Designing a minibinder against a type I restriction-modification specificity protein

The target is a type I restriction-modification DNA specificity domain-containing protein, and the sequence used here may be just one domain of it.

Target: MNKIKLKKIARSNLYSYNLKEDNWEYINYLDTGNITMNHINEIQHINLRVEKLPSRAKRKVRYNNIIYSTVRPSQKHFGIIKNILPNFLVSTGFVVLEIDPLKADADFIYYFLT

Starting 68-residue binder: NDDEMFLSQKDISLFARLALRRGYRVSLDVEEDENGKTLLVVEAYREDNSEKELQELFDKFMRKRAQQ

This is the structural model for those sequences.
């Protein structure tokens, strides 16, 4: 055996869109394929008055949350949230990590993940 | 509770420094367990295999971590 792993449970996926309470008229939606190495190619603006909420559009984010897709990690669909758009949702294809600033610097954790 | 489950930046830096000095490569990854819980995983890897050296690295990390 030529390695050692240290594992800890992460604070993740803490906030979700609530179909009964949020009642947003539109969303700004980031799908996994629309971010690569913190570069966003497209945010989908979806008018919920005329289109259905995408089934994967569920995860809310906060400042300094890290979003990380664990499926096909070679595609590098990850980022760190520094700006939050109005009515912003990310895909359930992301893990949304919350880093406690009293325990670690989110930028440091993000750098190490990537 | 949740605070006990997070690695601090000091913990990661300490482990990385101790491991790198012993010739290990260090990486950080995200995994999911069987119950869907998200795990942060810090890995030290070296091609040569010594369970005793791995245990010594882990023990030194734990002693130094406890001194903070």
């Amino acid at each position: 055996m030529n390695k050692i792993k240290l594992k800890k449970i992460a604070r993740s996926n803490l906030y979700s869109y609530n179909l009964k309470e949020d009642n947003w008229e539109y969303i700004n939606y980031l799908d996994t394929g629309n971010i690569t190495m913190n570069h966003i190619n497209e945010i989908q603006h979806i008018n919920l008055r005329v289109e259905k909420l995408p089934s994967r559009a569920k995860r809310k984010v906060r400042y300094n949350n890290i979003i990380y897709s664990t499926v096909r990690p070679s595609q590098k669909h990850f980022g760190i949230i520094k700006n939050i758009l109005p009515n912003f949702l990310v895909s359930t294809g992301f893990v949304v990590l919350e880093i406690d600033p009293l325990k670690a610097d989110a930028d440091f954790i993000y750098y190490f993940l990537t | 509770n949740d605070d006990e489950m997070f690695l601090s930046q000091k913990d990661i830096s300490l482990f990385a420094r101790l491991a790198l000095r012993r010739g290990y490569r260090v990486s950080l990854d995200v995994e999911e367990d069987e119950n869907g819980k998200t795990l942060l995983v810090v890995e030290a890897y070296r091609e040569d295999n010594s369970e005793k050296e791995l245990q010594e690295l882990f023990d030194k990390f734990m002693r130094k971590r406890a001194q903070q």

The site includes a target strand from Lys3 to Ile9, mixing lysines with hydrophobic residues, and a helical patch of Phe108, Ile109, Phe112 and Leu113, along with nearby strands and loops. All structures and outcomes below come from computational prediction and assessment of the interface, not from measurement. Mutations are always in the binder, and each variant is made from and compared with the best design so far, the template.

Variant 1. L28Y/E43D changes a leucine resting on target Phe112 and Leu113 and a glutamate that touches target Lys5 and forms a salt bridge with Lys3. The modelled interface deteriorates, and no reliable pose emerges. Tyrosine may be too bulky or aspartate too short, but their effects cannot be separated.

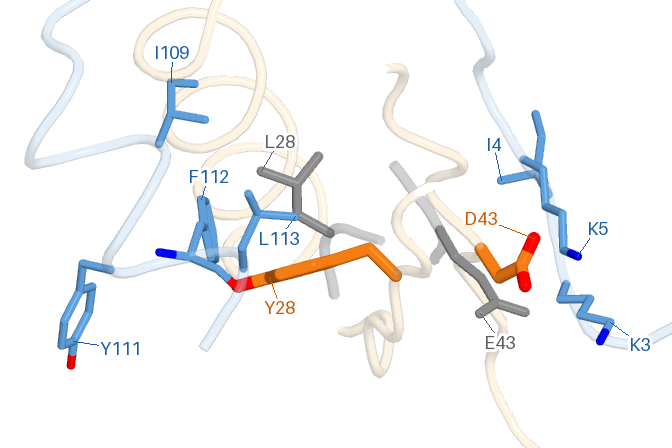
L28Y/E43D overlaid on the template's pose near target Lys3, Lys5, Phe112 and Leu113, with old side chains gray, new ones orange and target residues blue. Throughout, dashed lines are the polar contacts of just the one model drawn; the text counts only contacts that most of the models share.

Variant 2. E47L replaces a loop glutamate that only grazes target Asn2. It is predicted to diminish binding. The binder can no longer be placed with confidence, which so marginal a contact does not explain.

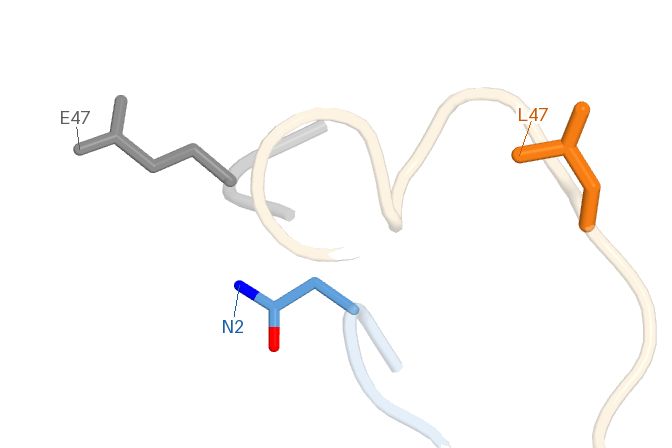
E47L overlaid on the template's pose beside target Asn2.

Variant 3. Q9R/I12A alters the first helix. Binder Gln9 hydrogen-bonds to the target backbone at Lys103 and Asp105, while binder Ile12 lies against target Phe108 and Phe112. Predicted binding diminishes and the pose becomes uncertain. Added positive charge near lysines, lost hydrophobic bulk, or both could be responsible.

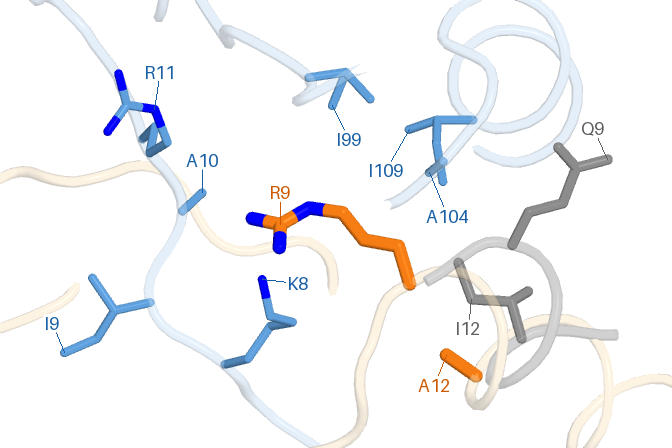
Q9R/I12A overlaid on the template's pose near target Lys8, Ile99 and Ala104.

Variant 4. L28M exchanges the second-strand leucine that contacts target Phe112 and Leu113. The modelled interface improves greatly, and this becomes the template. Methionine keeps both contacts, reaches target Ile109 and forms a backbone hydrogen bond with Phe112, suggesting that a flexible hydrophobic chain suits this patch. Binder Gln9 also trades its bond to target Lys103 for bonds to Glu98 and Asp100.

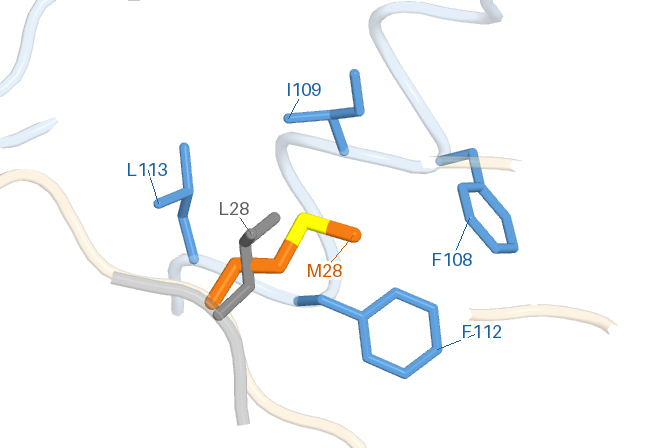
L28M with target Phe108, Ile109, Phe112 and Leu113.

Variant 5. L39K puts lysine where a third-strand leucine meets target Ile9. Predicted binding falls sharply, leaving no dependable pose. The likely cost is swapping hydrophobic packing for a positive charge beside target Lys7 and Lys8.

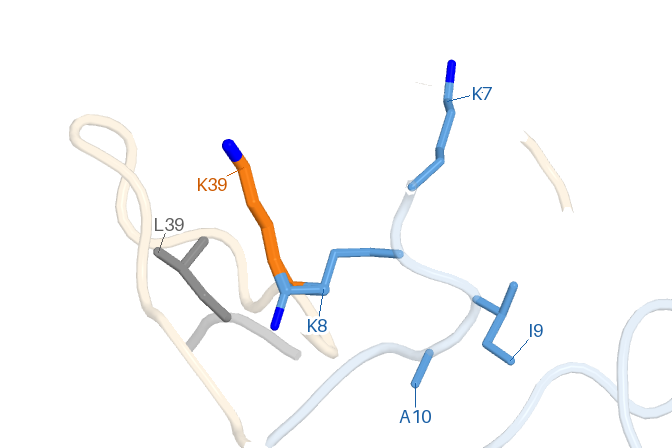
L39K with target Lys7, Lys8 and Ile9.

Variant 6. Y45K replaces a third-strand tyrosine lying against target Met1 and Lys3. The modelled interface deteriorates badly, and the binder's placement is unresolved. A ring can cover the hydrocarbon stem of a target lysine, whereas another lysine probably repels it.

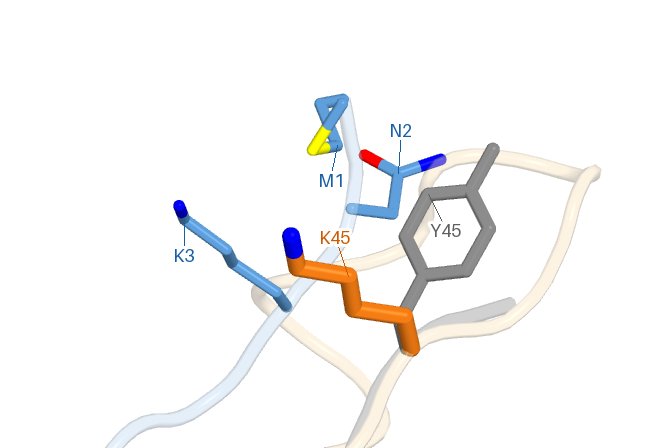
Y45K overlaid on the template's pose near target Met1, Asn2 and Lys3.

Variant 7. M28E changes the methionine nestled among target Ile109, Phe112 and Leu113. It is predicted to diminish binding greatly, with no convincing pose. Glutamate has similar reach, but burying its charge among hydrophobic residues is presumably costly.

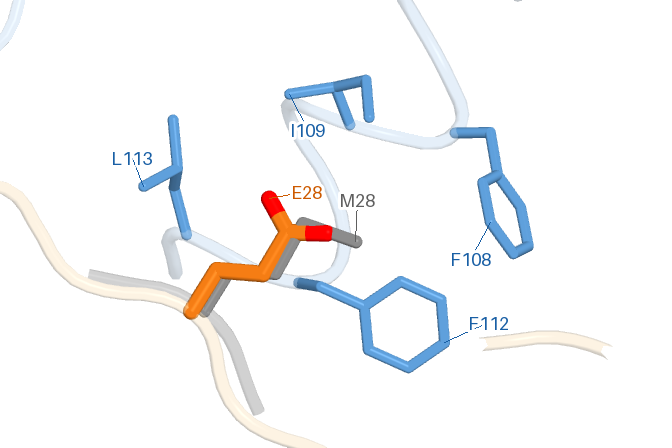
M28E with target Ile109, Phe112 and Leu113.

Variant 8. L7R/V42I changes a loop leucine touching target Leu6 and Lys8 and a third-strand valine paired with target Leu6. The modelled interface deteriorates markedly. The isoleucine retains valine's packing and backbone bond, while the arginine only brushes Lys8. That points toward lost packing and charge repulsion at position 7, though neither mutation is tested alone.

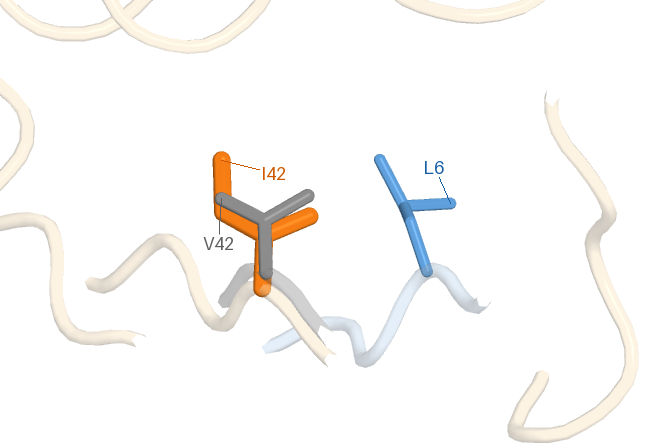
V42I with target Leu6.

Variant 9. A44M enlarges a third-strand alanine whose backbone pairs with target Ile4. A large drop in predicted binding follows, and no trustworthy pose remains. There may be too little room for methionine without disturbing the strand pairing.

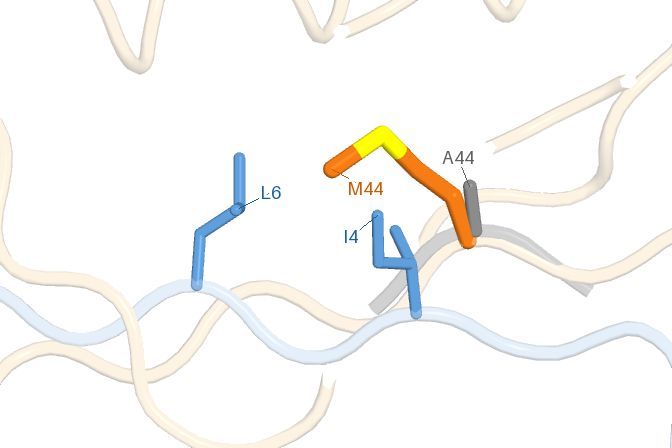
A44M with target Ile4 and Leu6.

Variant 10. F6D replaces a loop phenylalanine that has no consistent target contact in this template. The mutation is predicted to boost binding and is carried forward. Aspartate has no steady partner either, so contacts do not explain the gain. Negative charge may simply suit the lysine-rich surroundings.

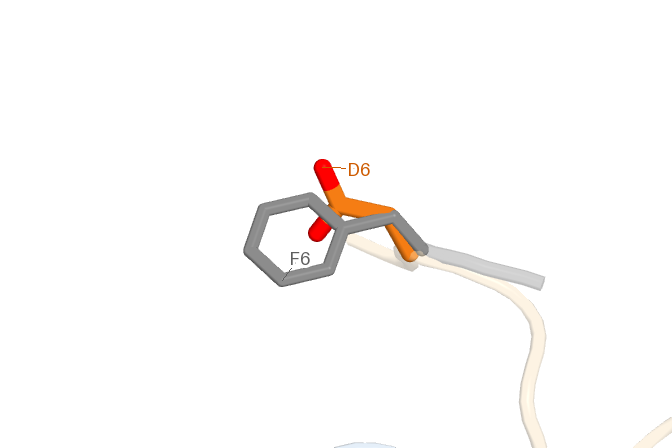
F6D, with no target residue close enough to draw.

Variant 11. T38I changes a third-strand threonine that touches target Ala10 and Val95 and hydrogen-bonds to Ser12. The modelled interface improves, so the mutation joins the template. Isoleucine gives up Ser12 but keeps the other contacts, including a backbone bond to Ala10. Hydrophobic packing seems worth more here than the side-chain hydrogen bond.

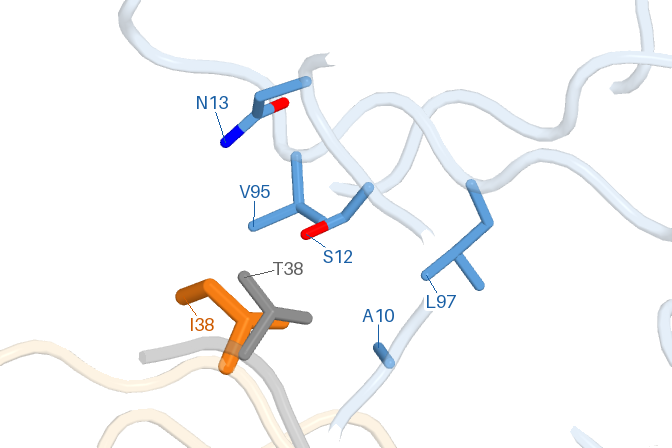
T38I with target Ala10, Ser12 and Val95.

Variant 12. F61M replaces a second-helix phenylalanine resting on target Leu6. Predicted binding diminishes steeply. Methionine finds no lasting target contact, suggesting that the broad, rigid ring is needed to cover Leu6 or support the binder's own core.

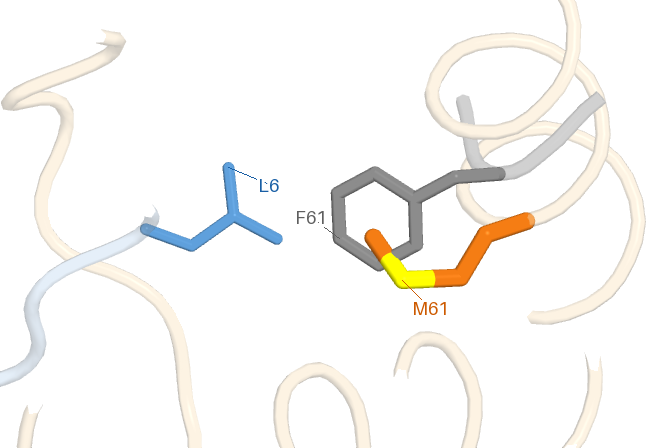
F61M with target Leu6.

Variant 13. V41L lengthens a third-strand valine touching target Lys5 and Lys7. The modelled interface is essentially unchanged, and the template keeps valine. Leucine meets the same lysines, so the extra carbon apparently adds little.

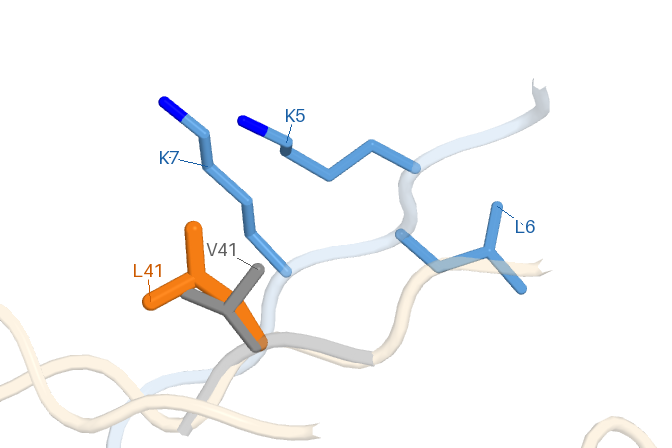
V41L with target Lys5, Leu6 and Lys7.

Variant 14. S13D changes a first-helix serine at the fringe of target Ala104 and Phe108. Predicted binding holds about level, and the mutation is not kept. Aspartate contacts both more fully, but placing charge against a nonpolar surface may cancel the benefit.

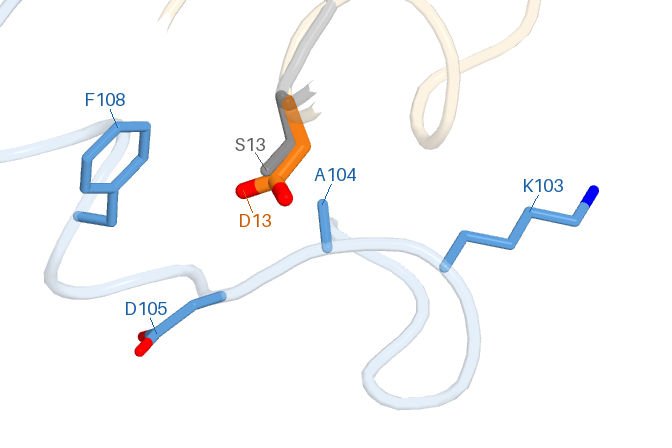
S13D with target Lys103, Ala104 and Phe108.

Variant 15. K10M replaces a first-helix lysine lying alongside target Lys103. The modelled interface deteriorates. Methionine retains that contact, leaving the loss unexplained. Removing a like charge is evidently no guarantee of improvement.

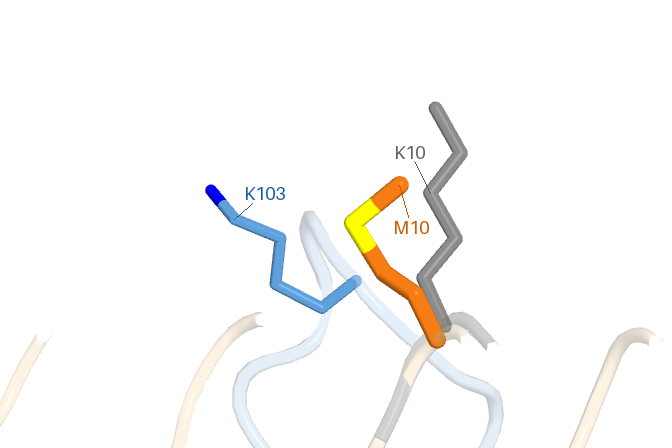
K10M with target Lys103.

Variant 16. E43R reverses the charge of a third-strand glutamate touching target Lys3. This is predicted to diminish binding. Arginine settles against target Lys5 with the two positive charges close together, making repulsion the likely cause.

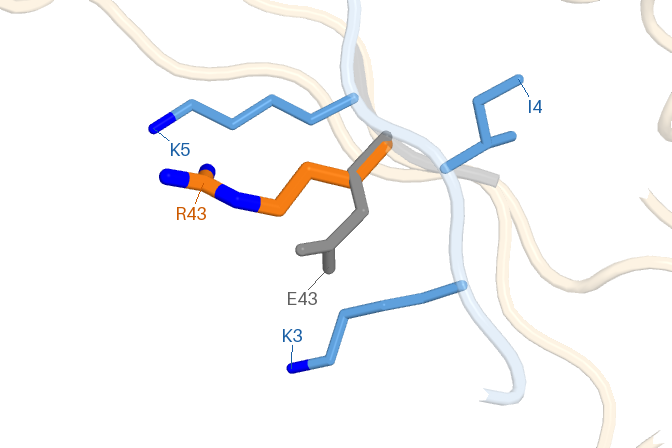
E43R with target Lys3, Ile4 and Lys5.

Variant 17. D3Y/N49A changes a first-strand aspartate that skims target Lys5, Leu6 and Lys7 and a loop asparagine touching target Asn2. The modelled interface improves, and both mutations enter the template. Tyrosine lies against target Ile4 and Leu6 and forms backbone bonds with Lys5 and Lys7, while alanine largely loses Asn2. Binder Asn1, Asp2 and Glu4 also gain contacts. Better pairing of the first strand is a plausible reason, although neither mutation is isolated.

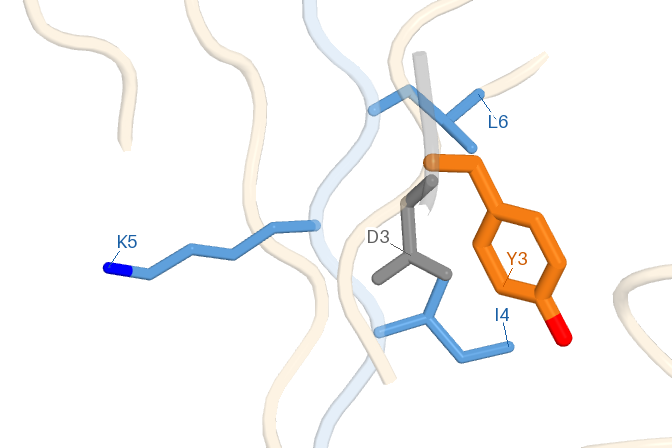
D3Y with target Ile4, Lys5 and Leu6.

Variant 18. D2S/M28I changes a first-strand aspartate touching target Lys5 and the methionine on target Ile109, Phe112 and Leu113. Predicted binding drops sharply. Serine scarcely reaches Lys5, while isoleucine preserves methionine's contacts, and binder Gln9 loses its hold on target Glu98, Ile99 and Asp100. Lost negative charge or a shift caused by the branched side chain could each contribute.

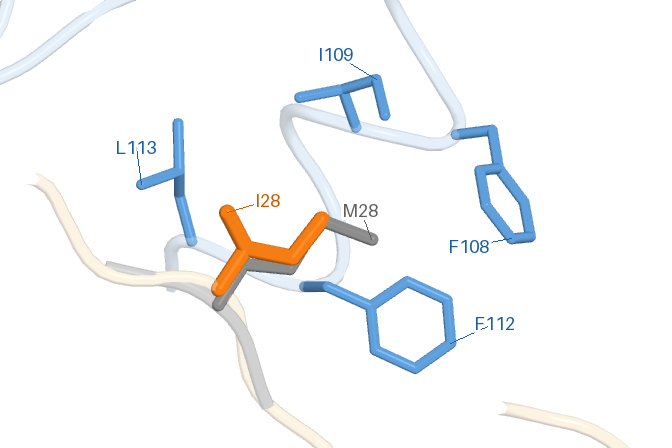
M28I with target Ile109, Phe112 and Leu113.

Variant 19. Q9D replaces the first-helix glutamine that touches target Ile99 and hydrogen-bonds to the backbone of Glu98 and Asp100. The modelled interface fares about the same, so glutamine stays. Aspartate loses the Glu98 bond but gains a salt bridge with target Lys8, apparently an even trade.

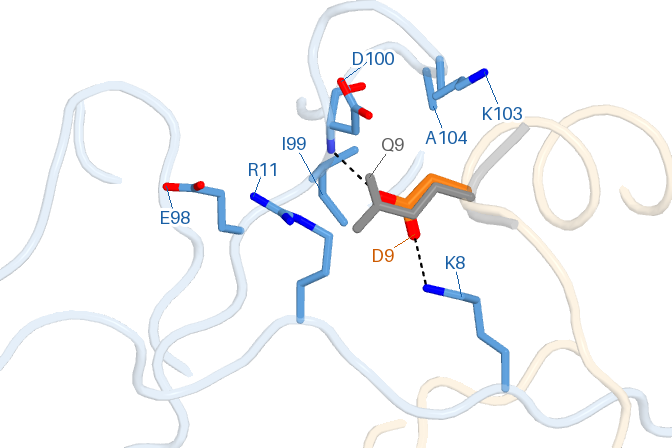
Q9D with target Lys8, Glu98, Ile99 and Asp100.

The best design is variant 17, which carries D3Y/F6D/L28M/T38I/N49A relative to the start. Its interface is confidently modelled, and its predicted binding is far better than the starting design's.

Final binder: NDYEMDLSQKDISLFARLALRRGYRVSMDVEEDENGKILLVVEAYREDASEKELQELFDKFMRKRAQQ

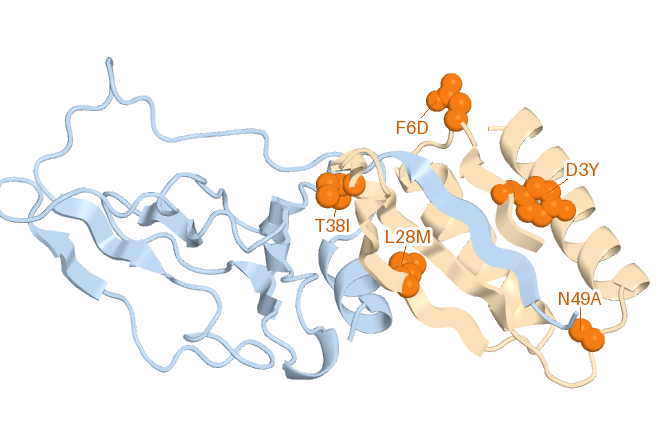
The final complex, with the target pale blue, the binder pale orange and side chains that differ from the start as orange spheres.

The predictions favor a binder that pairs with the target's N-terminal strand through two strands of its own, here residues 1 to 5 and roughly 38 to 46. Target Ile4 and Leu6 are covered by binder Tyr3, Leu7, Phe15 and Phe61, and methionine is a poor substitute for that last ring. Along the binder's third strand, the models prefer hydrophobic residues at 38 and 39, a small one at 44 and tyrosine over lysine at 45, while 41 accepts valine or leucine.

Against the target's helical patch, the favored residue is a flexible, nonpolar methionine at binder position 28. Polar position 9 takes glutamine or aspartate, and acidic residues suit positions 6 and 43. The predictions argue against adding positive charge along the target's lysine-rich strand, burying charge in its helical patch, or crowding the paired strands at binder position 44.